This site on the Rap1a immunity protein domain-containing protein from an unclassified Mesorhizobium poses a mixed chemical problem. An antibody Fv must fit a polar, charged loop as well as a helical surface where hydrophobic side chains lie beside basic ones.

Target: MKYIIAVAVVLVSSQASKAAEGTQLLGACRELVGGLHSNNQTKDGINVPNTFTSGLCMGSMEMLQALSQLRFQGESRPALALCVPTEVRTTQYARIVVKYLDAHPEELHQDGSYLAYMALNSAFPCKEAQSAK

Starting Fv: VH: QVQLQQSGAELMNPGASVKISCKSTGYANIFYKWEWVKQRPGHGLEWMGEIDTFFDEINHNEKFKGKAIFTADASSNTAYMELSSLTSEDSAVYYCARSNGLVRGEDNYWGQGTLVTVSA VL: DVLMTQTPLSLPVSLGDQASISCRSSQTDPNNRLSNYLEWYLQKPGQSPKLLIYKVSNRYSGVPDRVSGSGSGTDFTLKISRVEAEDLGVYYCFQDYYYPPTFGGGTKLEIK

Backbone model:
């Protein structure tokens, strides 16, 4: 009398994490963006919601910003082909990502980090990807 | 190259309304905003407000809230400013400008100006 | 509103002279944030304003090297190393950090 019951634990953890990326990122970044408000004093006076979910979005955007600054030694070109200008704020990263994901609901099953990369790359194509006129 | 063409000069009666257009031609960054600037004769420049067409946001200088209404039509690349309840204080040249909403020093273009004269 | 005070109001020069224009913000800026939003414009007679300098010291496309900007905190300066006829007009500083954005009062660069 043998039973195979012990084995699902690891696979379930993998599946749950993977399945939630795109829709969780959108939900988190919608919460962040929807809770942004200006203090009406300065360009920097933007209040960010203090919630775990908004923090998830903000942390993801800060990671993407840091990655956009990576260069191979001795090169000025972005190592990861992410050409977002340095003055673009991470709250604006989130706004761009939300706008992109709202326009592409058919893609939400994909990895959230990949979708955020695609959103920013679509908004800021690297110069070599653009046609000269 | 980007060019901004504003509607022609207007001679208006007190209390009337006027709508000024500003049409953009040429290639443009998707993160653009329209800005409106007032210049009375013999005076400096005064920022009136802006409309960010990518994020659909409008910001006014409080001085002009209720005086000026900003709209834009993305399909025609045209911005509009409507001035209401005109008085002699509204006699000025009005400029539209187009700038990048996210990055300083990219895409700074100005229209030729529209003279509005409010008769006495 | 933040007042941007330009001096002088009128700057008569001879061609070839150096010109220097000052712009001072009425608002203290201890973290030097204003510098990311400080611009200079030139308006020639009968023309619309044209951007010369952004972020204090960066030249806009097509602006010759003889035009330079500097400053920090609340004090900013535009310099023209050798004034040419095409440099004549009214210069405005502009801040877009504090709401509402405000222009300076202008400095007319003119021939003596």
């Amino acid at each position: 009398m043998k039973y195979i019951i012990a084995v699902a634990v690891v696979l379930v953890s993998s599946q749950a994490s993977k399945a939630a990326e795109g829709t969780q990122l959108l939900g988190a970044c919608r919460e962040l963006v929807g809770g942004l408000h200006s203090n009406n004093q300065t360009k920097d006076g933007i209040n960010v919601p203090n919630t775990f979910t908004s923090g998830l979005c903000m942390g993801s955007m800060e990671m993407l910003q840091a990655l956009s600054q990576l260069r191979f030694q001795g090169e000025s070109r972005p190592a990861l082909a992410l050409c977002v200008p340095t003055e673009v704020r991470t709250t604006q990263y989130a706004r761009i990502v939300v706008k992109y994901l709202d326009a592409h609901p058919e893609e939400l099953h994909q990895d959230g980090s990949y979708l955020a990369y695609m959103a920013l790359n679509s908004a800021f194509p690297c110069k070599e990807a653009q046609s000269a006129k | 190259q980007v060019q901004l063409q504003q509607s022609g000069a207007e001679l208006m009666n007190p209390g009337a309304s006027v709508k000024i257009s500003c049409k953009s031609t040429g290639y443009a960054n998707i993160f653009y905003k329209w800005e409106w600037v007032k210049q009375r004769p013999g005076h400096g420049l005064e920022w009136m407000g802006e409309i960010d067409t990518f994020f659909d946001e409008i910001n006014h200088n409080e001085k002009f809230k209720g005086k000026a209404i900003f709209t834009a039509d993305a399909s025609s690349n045209t911005a509009y400013m409507e001035l209401s309840s005109l008085t002699s204080e509204d006699s000025a040249v009005y400029y539209c400008a187009r700038s990048n909403g996210l990055v300083r020093g990219e895409d700074n273009y100005w229209g030729q100006g529209t003279l509005v004269t409010v008769s006495a | 509103d933040v007042l941007m005070t330009q001096t002088p109001l009128s700057l008569p020069v001879s061609l070839g002279d150096q010109a220097s224009i000052s712009c001072r913000s009425s608002q203290t800026d201890p973290n030097n944030r204003l510098s990311n939003y400080l611009e200079w414009y030139l308006q020639k007679p009968g023309q619309s304003p044209k951007l010369l300098i952004y972020k204090v010291s960066n030249r806009y496309s097509g602006v010759p090297d003889r035009v330079s900007g500097s400053g920090s905190g609340t004090d900013f300066t535009l310099k023209i190393s050798r004034v040419e006829a095409e440099d004549l007009g009214v210069y405005y500083c502009f801040q877009d950090y504090y709401y509402p954005p405000t222009f300076g009062g202008g400095t007319k660069l003119e021939i003596k």

All structures and effects here are a model's predictions, plausible but unverified by experiment. Numbering is sequential along each chain. Binder residues are marked VH or VL, and the parent is the best design so far.

## VH 53 and 57

This mutant has valine in place of VH Thr53, which has no steady target contact, and aspartate in place of VH Glu57, which forms a salt bridge with target Arg95. The pair is predicted to render the binder more potent, and the mutant becomes the parent.

VH Asp57 keeps the bridge, and VH Val53 stays off the target. VH Phe55 gains a backbone hydrogen bond to Arg95, while VL Tyr99 loses a hydrogen bond to target Lys43. The shorter acid may draw its loop closer.

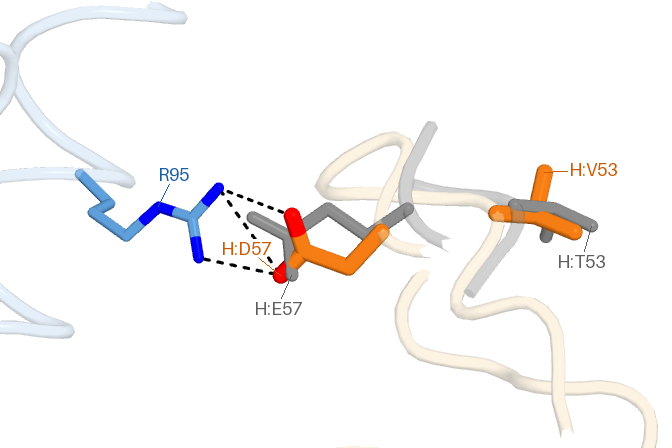
VH Asp57 and Val53 with target Arg95; old side chains are gray, new ones orange and target residues blue. Throughout, dashed lines are the polar contacts of just the one model drawn; the text follows the consensus of the predictions, so the two can differ.

## VH 54 and VL 97

Tryptophan goes in place of VH Phe54, which lies against target Ile96 and Lys99, and asparagine in place of VL Tyr97, which covers target Thr42, Lys43 and Asp44 and hydrogen-bonds to the last two. Against the parent, this mutant is expected to bind far more weakly.

No reliable pose emerges. Extra bulk in VH or the lost ring in VL could be responsible.

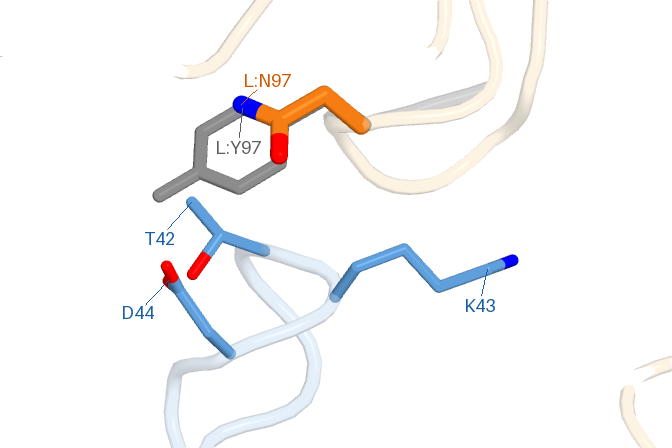
VL Asn97, laid onto the parent's pose, with target Thr42, Lys43 and Asp44.

## VL 97 and 99

Here valine stands in place of VL Tyr97, and phenylalanine in place of VL Tyr99. Together these tyrosines span target Asn40 to Asp44, pairing with the loop's backbone. The predicted effect on affinity is strongly detrimental.

The complex cannot be placed with confidence. Valine seems the bigger disruption, since phenylalanine removes only a hydroxyl, but neither is tested alone.

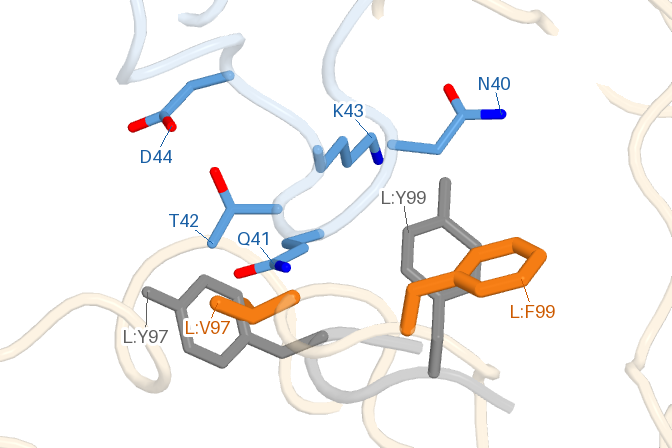
VL Val97 and Phe99 with target Asn40 through Asp44.

## VH 34 and VL 98

The substitutions are tyrosine in place of VH Trp34, which lacks steady target contact, and phenylalanine in place of VL Tyr98, which rests on target Thr42. They render the binder more potent in the model, and both are carried forward.

VL Phe98 still rests on Thr42, so the hydroxyl appears dispensable, and VH Tyr34 remains off the target. The contacts do not explain the gain.

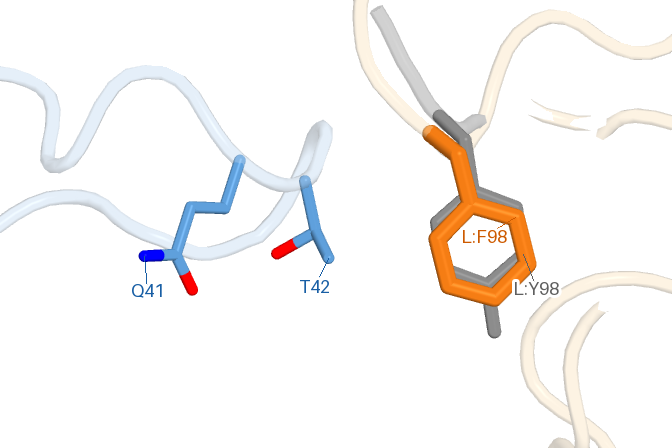
VL Phe98 with target Gln41 and Thr42.

## VH 55 and VL 97

This mutant carries leucine in place of VH Phe55, which packs against target Arg95 and Ile96, and tryptophan in place of VL Tyr97, on the target's Thr42–Asp44 stretch. Its computed binding is far weaker than the parent's.

The pose is uncertain. Leucine lacks a flat face to lay along arginine, and tryptophan may be too large for the loop.

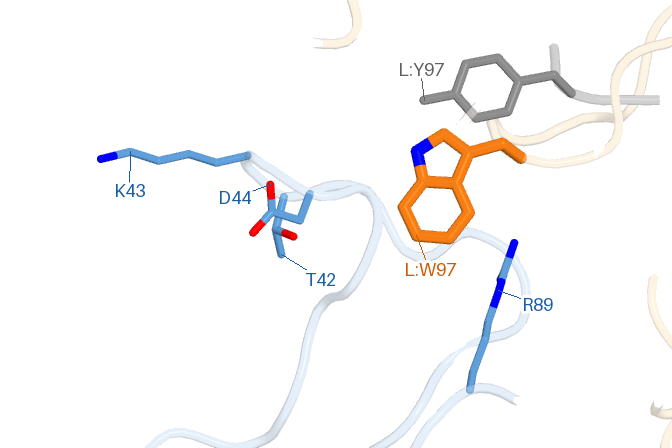
VL Trp97 with target Thr42, Lys43, Asp44 and Arg89.

## VH 99 and 100

Arginine goes in place of VH Ser99 and histidine in place of VH Asn100; neither original steadily touches the target. The expected effect on affinity is beneficial, making this the new parent.

The new residues make no steady contact either. They might shape CDR-H3, but the interface offers no explanation.

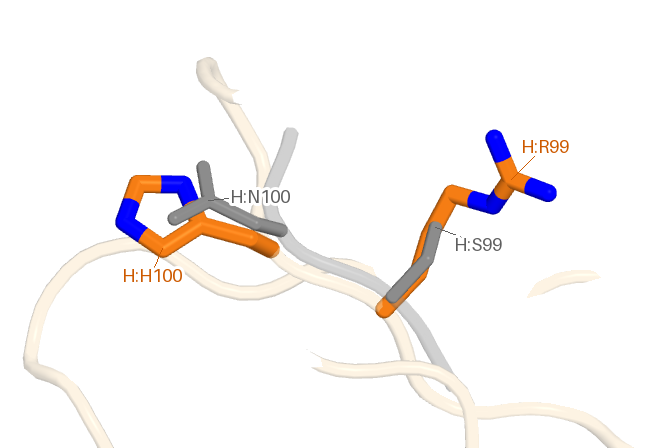
VH Arg99 and His100, with no target residue near enough to draw.

## VH 31 and 102

Leucine stands in place of VH Phe31, which touches target Ile96, Ala123 and Phe124, and phenylalanine in place of VH Leu102, which touches target Val88, Gln92 and Phe124. This is predicted to render the binder less potent.

Ile96 now meets VH Phe102 instead of VH 31, and VH Phe55 loses its bond to Arg95. Moving the ring may unsettle the neighbouring CDR-H2 despite similar hydrophobic coverage.

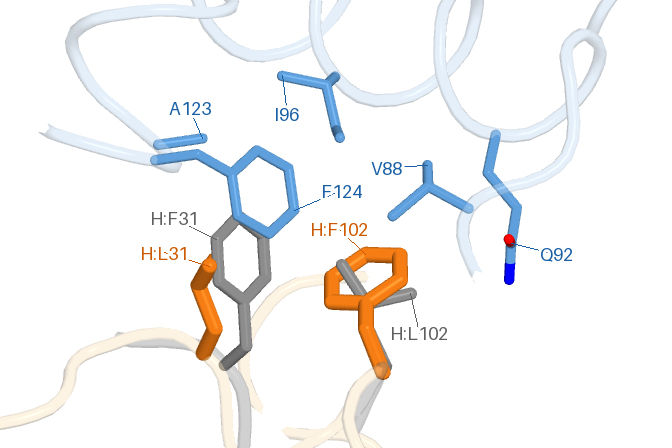
VH Phe102 and Leu31 with target Val88, Gln92, Ile96, Ala123 and Phe124.

## VH 54 and 103

The mutant has aspartate in place of VH Phe54, which packs against target Lys99 and bonds to it through the backbone, and phenylalanine in place of VH Val103, which touches target Pro85. Relative to the parent, it is modelled to bind much more weakly.

No dependable pose is found. An acid may be a poor exchange for a ring against lysine's hydrocarbon stem, or the new phenylalanine may crowd the target.

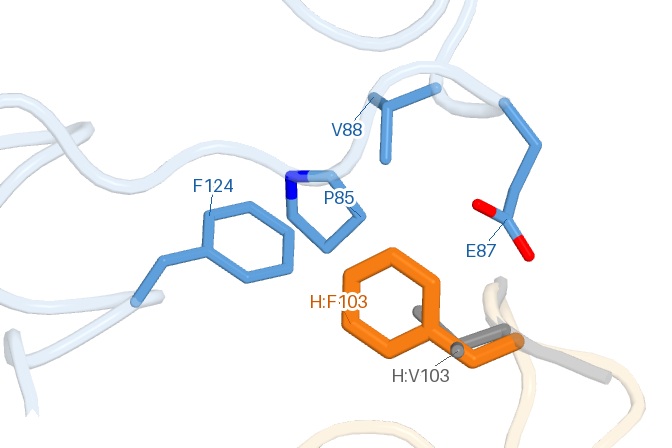
VH Phe103, laid onto the parent's pose, with target Pro85, Glu87, Val88 and Phe124.

## VH 54 and VL 98

Glutamine goes in place of VH Phe54, beside target Lys99, and histidine in place of VL Phe98, on target Thr42. The computed effect on affinity is severely detrimental.

VH Gln54 keeps the backbone bond but loses the packing, and VL His98 only grazes target Gln41 and Thr42. VL Asp96 and Tyr99 gain contacts with target Lys43, which apparently cannot offset the lost nonpolar packing.

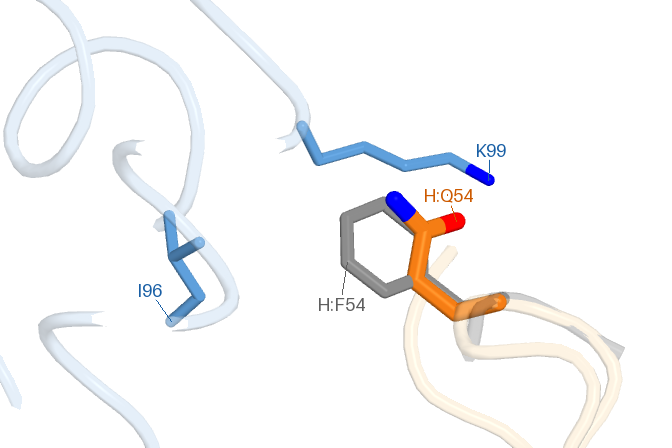
VH Gln54 with target Ile96 and Lys99.

## VL 33 and 37

Lysine stands in place of VL Arg33, the salt-bridge partner of target Asp44, and phenylalanine in place of VL Tyr37, which lies against target Lys43. Predicted potency is about unchanged, and the parent stays.

Both interactions survive, suggesting that a positive charge and a ring suffice here.

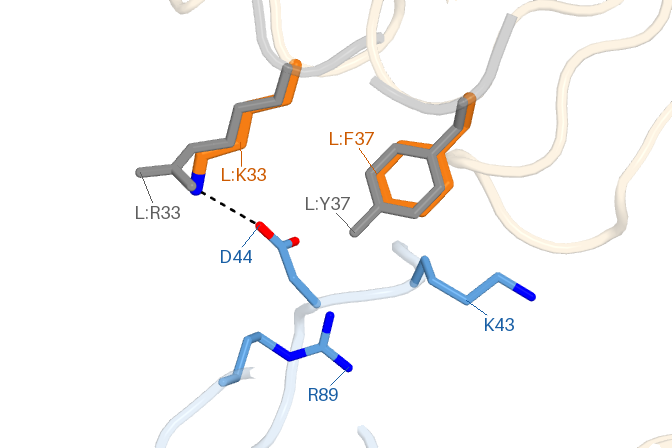
VL Phe37 and Lys33 with target Lys43, Asp44 and Arg89.

## VH 57 and VL 35

This mutant has glutamate in place of VH Asp57, paired with target Arg95, and asparagine in place of VL Ser35, which has no steady contact. It is expected to bind more weakly than the parent.

The salt bridge persists and VL Asn35 stays clear, but VH Phe55 loses its bond to Arg95. This mirrors the first mutant and suggests that the shorter acid fits better, though both comparisons include another substitution.

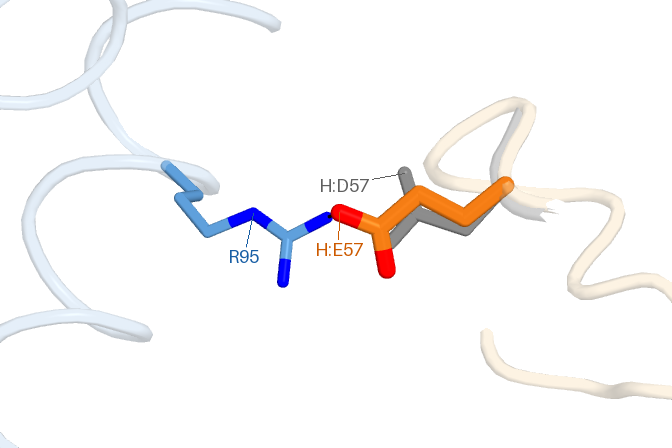
VH Glu57 with target Arg95.

## VH 55 and VL 37

Isoleucine goes in place of VH Phe55, against target Arg95 and Ile96, and glutamine in place of VL Tyr37, against target Lys43. The modelled effect on affinity is highly detrimental.

The model settles on no trustworthy pose. Each substitution strips a ring from a basic side chain, and either loss could matter.

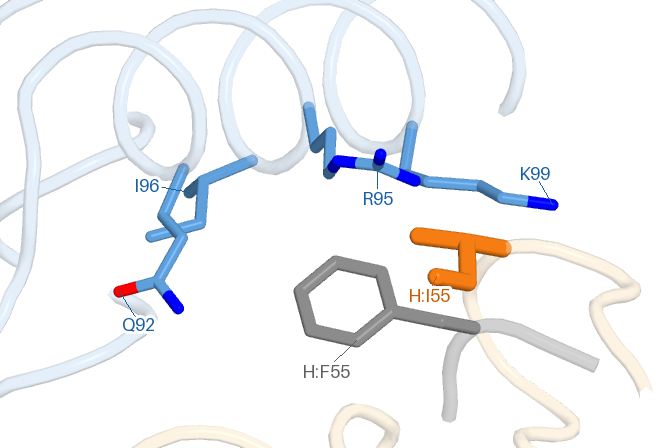
VH Ile55 with target Gln92, Arg95, Ile96 and Lys99.

## VH 31 and 54

Valine stands in place of VH Phe31, on target Ile96, Ala123 and Phe124, and tyrosine in place of VH Phe54, on target Lys99. The pair is predicted to leave the binder about equally potent, so the parent is kept.

VH Val31 reaches only Ala123, but VH Tyr54 holds Lys99 and adds Ile96. VH His100 and Val103 take up Phe124, and Val103 also meets target Glu87. This repacking may compensate for the smaller residue and for VH Phe55 again losing its bond to Arg95.

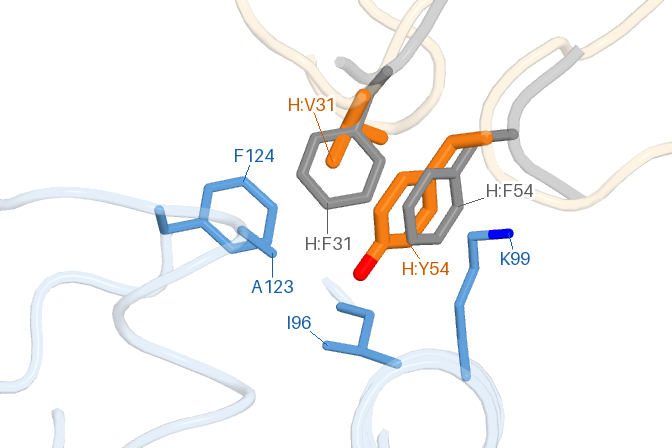
VH Tyr54 and Val31 with target Ile96, Lys99, Ala123 and Phe124.

## VH 54 and VL 97

The substitutions are glutamate in place of VH Phe54, on target Lys99, and threonine in place of VL Tyr97, on target Thr42 to Asp44. Compared with the parent, predicted binding is far weaker.

No convincing pose results. Both positions probably need a ring, but their separate effects are unknown.

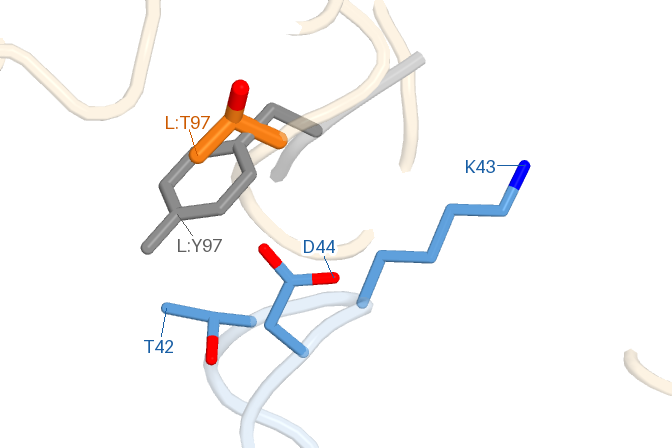
VL Thr97 with target Thr42, Lys43 and Asp44.

## What the target wants

The best design is the mutant that introduces VH Arg99 and His100, inheriting VH Tyr34, Val53 and Asp57 and VL Phe98. It is predicted to bind far better than the start, with moderate confidence in its interface.

Final Fv: VH: QVQLQQSGAELMNPGASVKISCKSTGYANIFYKYEWVKQRPGHGLEWMGEIDVFFDDINHNEKFKGKAIFTADASSNTAYMELSSLTSEDSAVYYCARRHGLVRGEDNYWGQGTLVTVSA VL: DVLMTQTPLSLPVSLGDQASISCRSSQTDPNNRLSNYLEWYLQKPGQSPKLLIYKVSNRYSGVPDRVSGSGSGTDFTLKISRVEAEDLGVYYCFQDYFYPPTFGGGTKLEIK

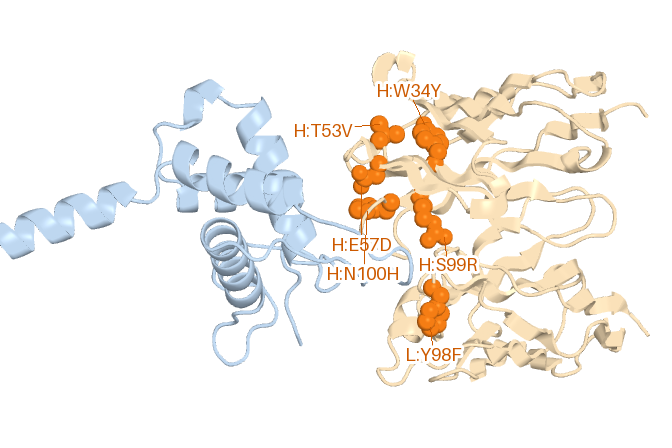
The final complex, with the target pale blue, the binder pale orange and side chains that differ from the start as orange spheres.

On the target's Asn40–Asp44 loop, the predictions favor aromatic cover: tyrosine at VL 97 and 99, and phenylalanine or tyrosine at VL 37 and 98. VL Asp96 pairs with target Lys43, and arginine or lysine at VL 33 with Asp44.

Along target Arg95, Ile96 and Lys99, they favor phenylalanine or tyrosine at VH 54, phenylalanine at VH 55 and aspartate at VH 57. Hydrophobic residues at VH 31, 102 and 103 cover the patch around target Pro85, Val88 and Phe124. VH Asp56 and VL Lys55 supply untested salt bridges to target Lys99 and Glu87.

The predictions argue against replacing VL Tyr97, putting polar non-aromatic residues or tryptophan at VH 54, or putting aliphatic ones at VH 55. Each warning rests on paired substitutions, so the share of any single position remains an inference.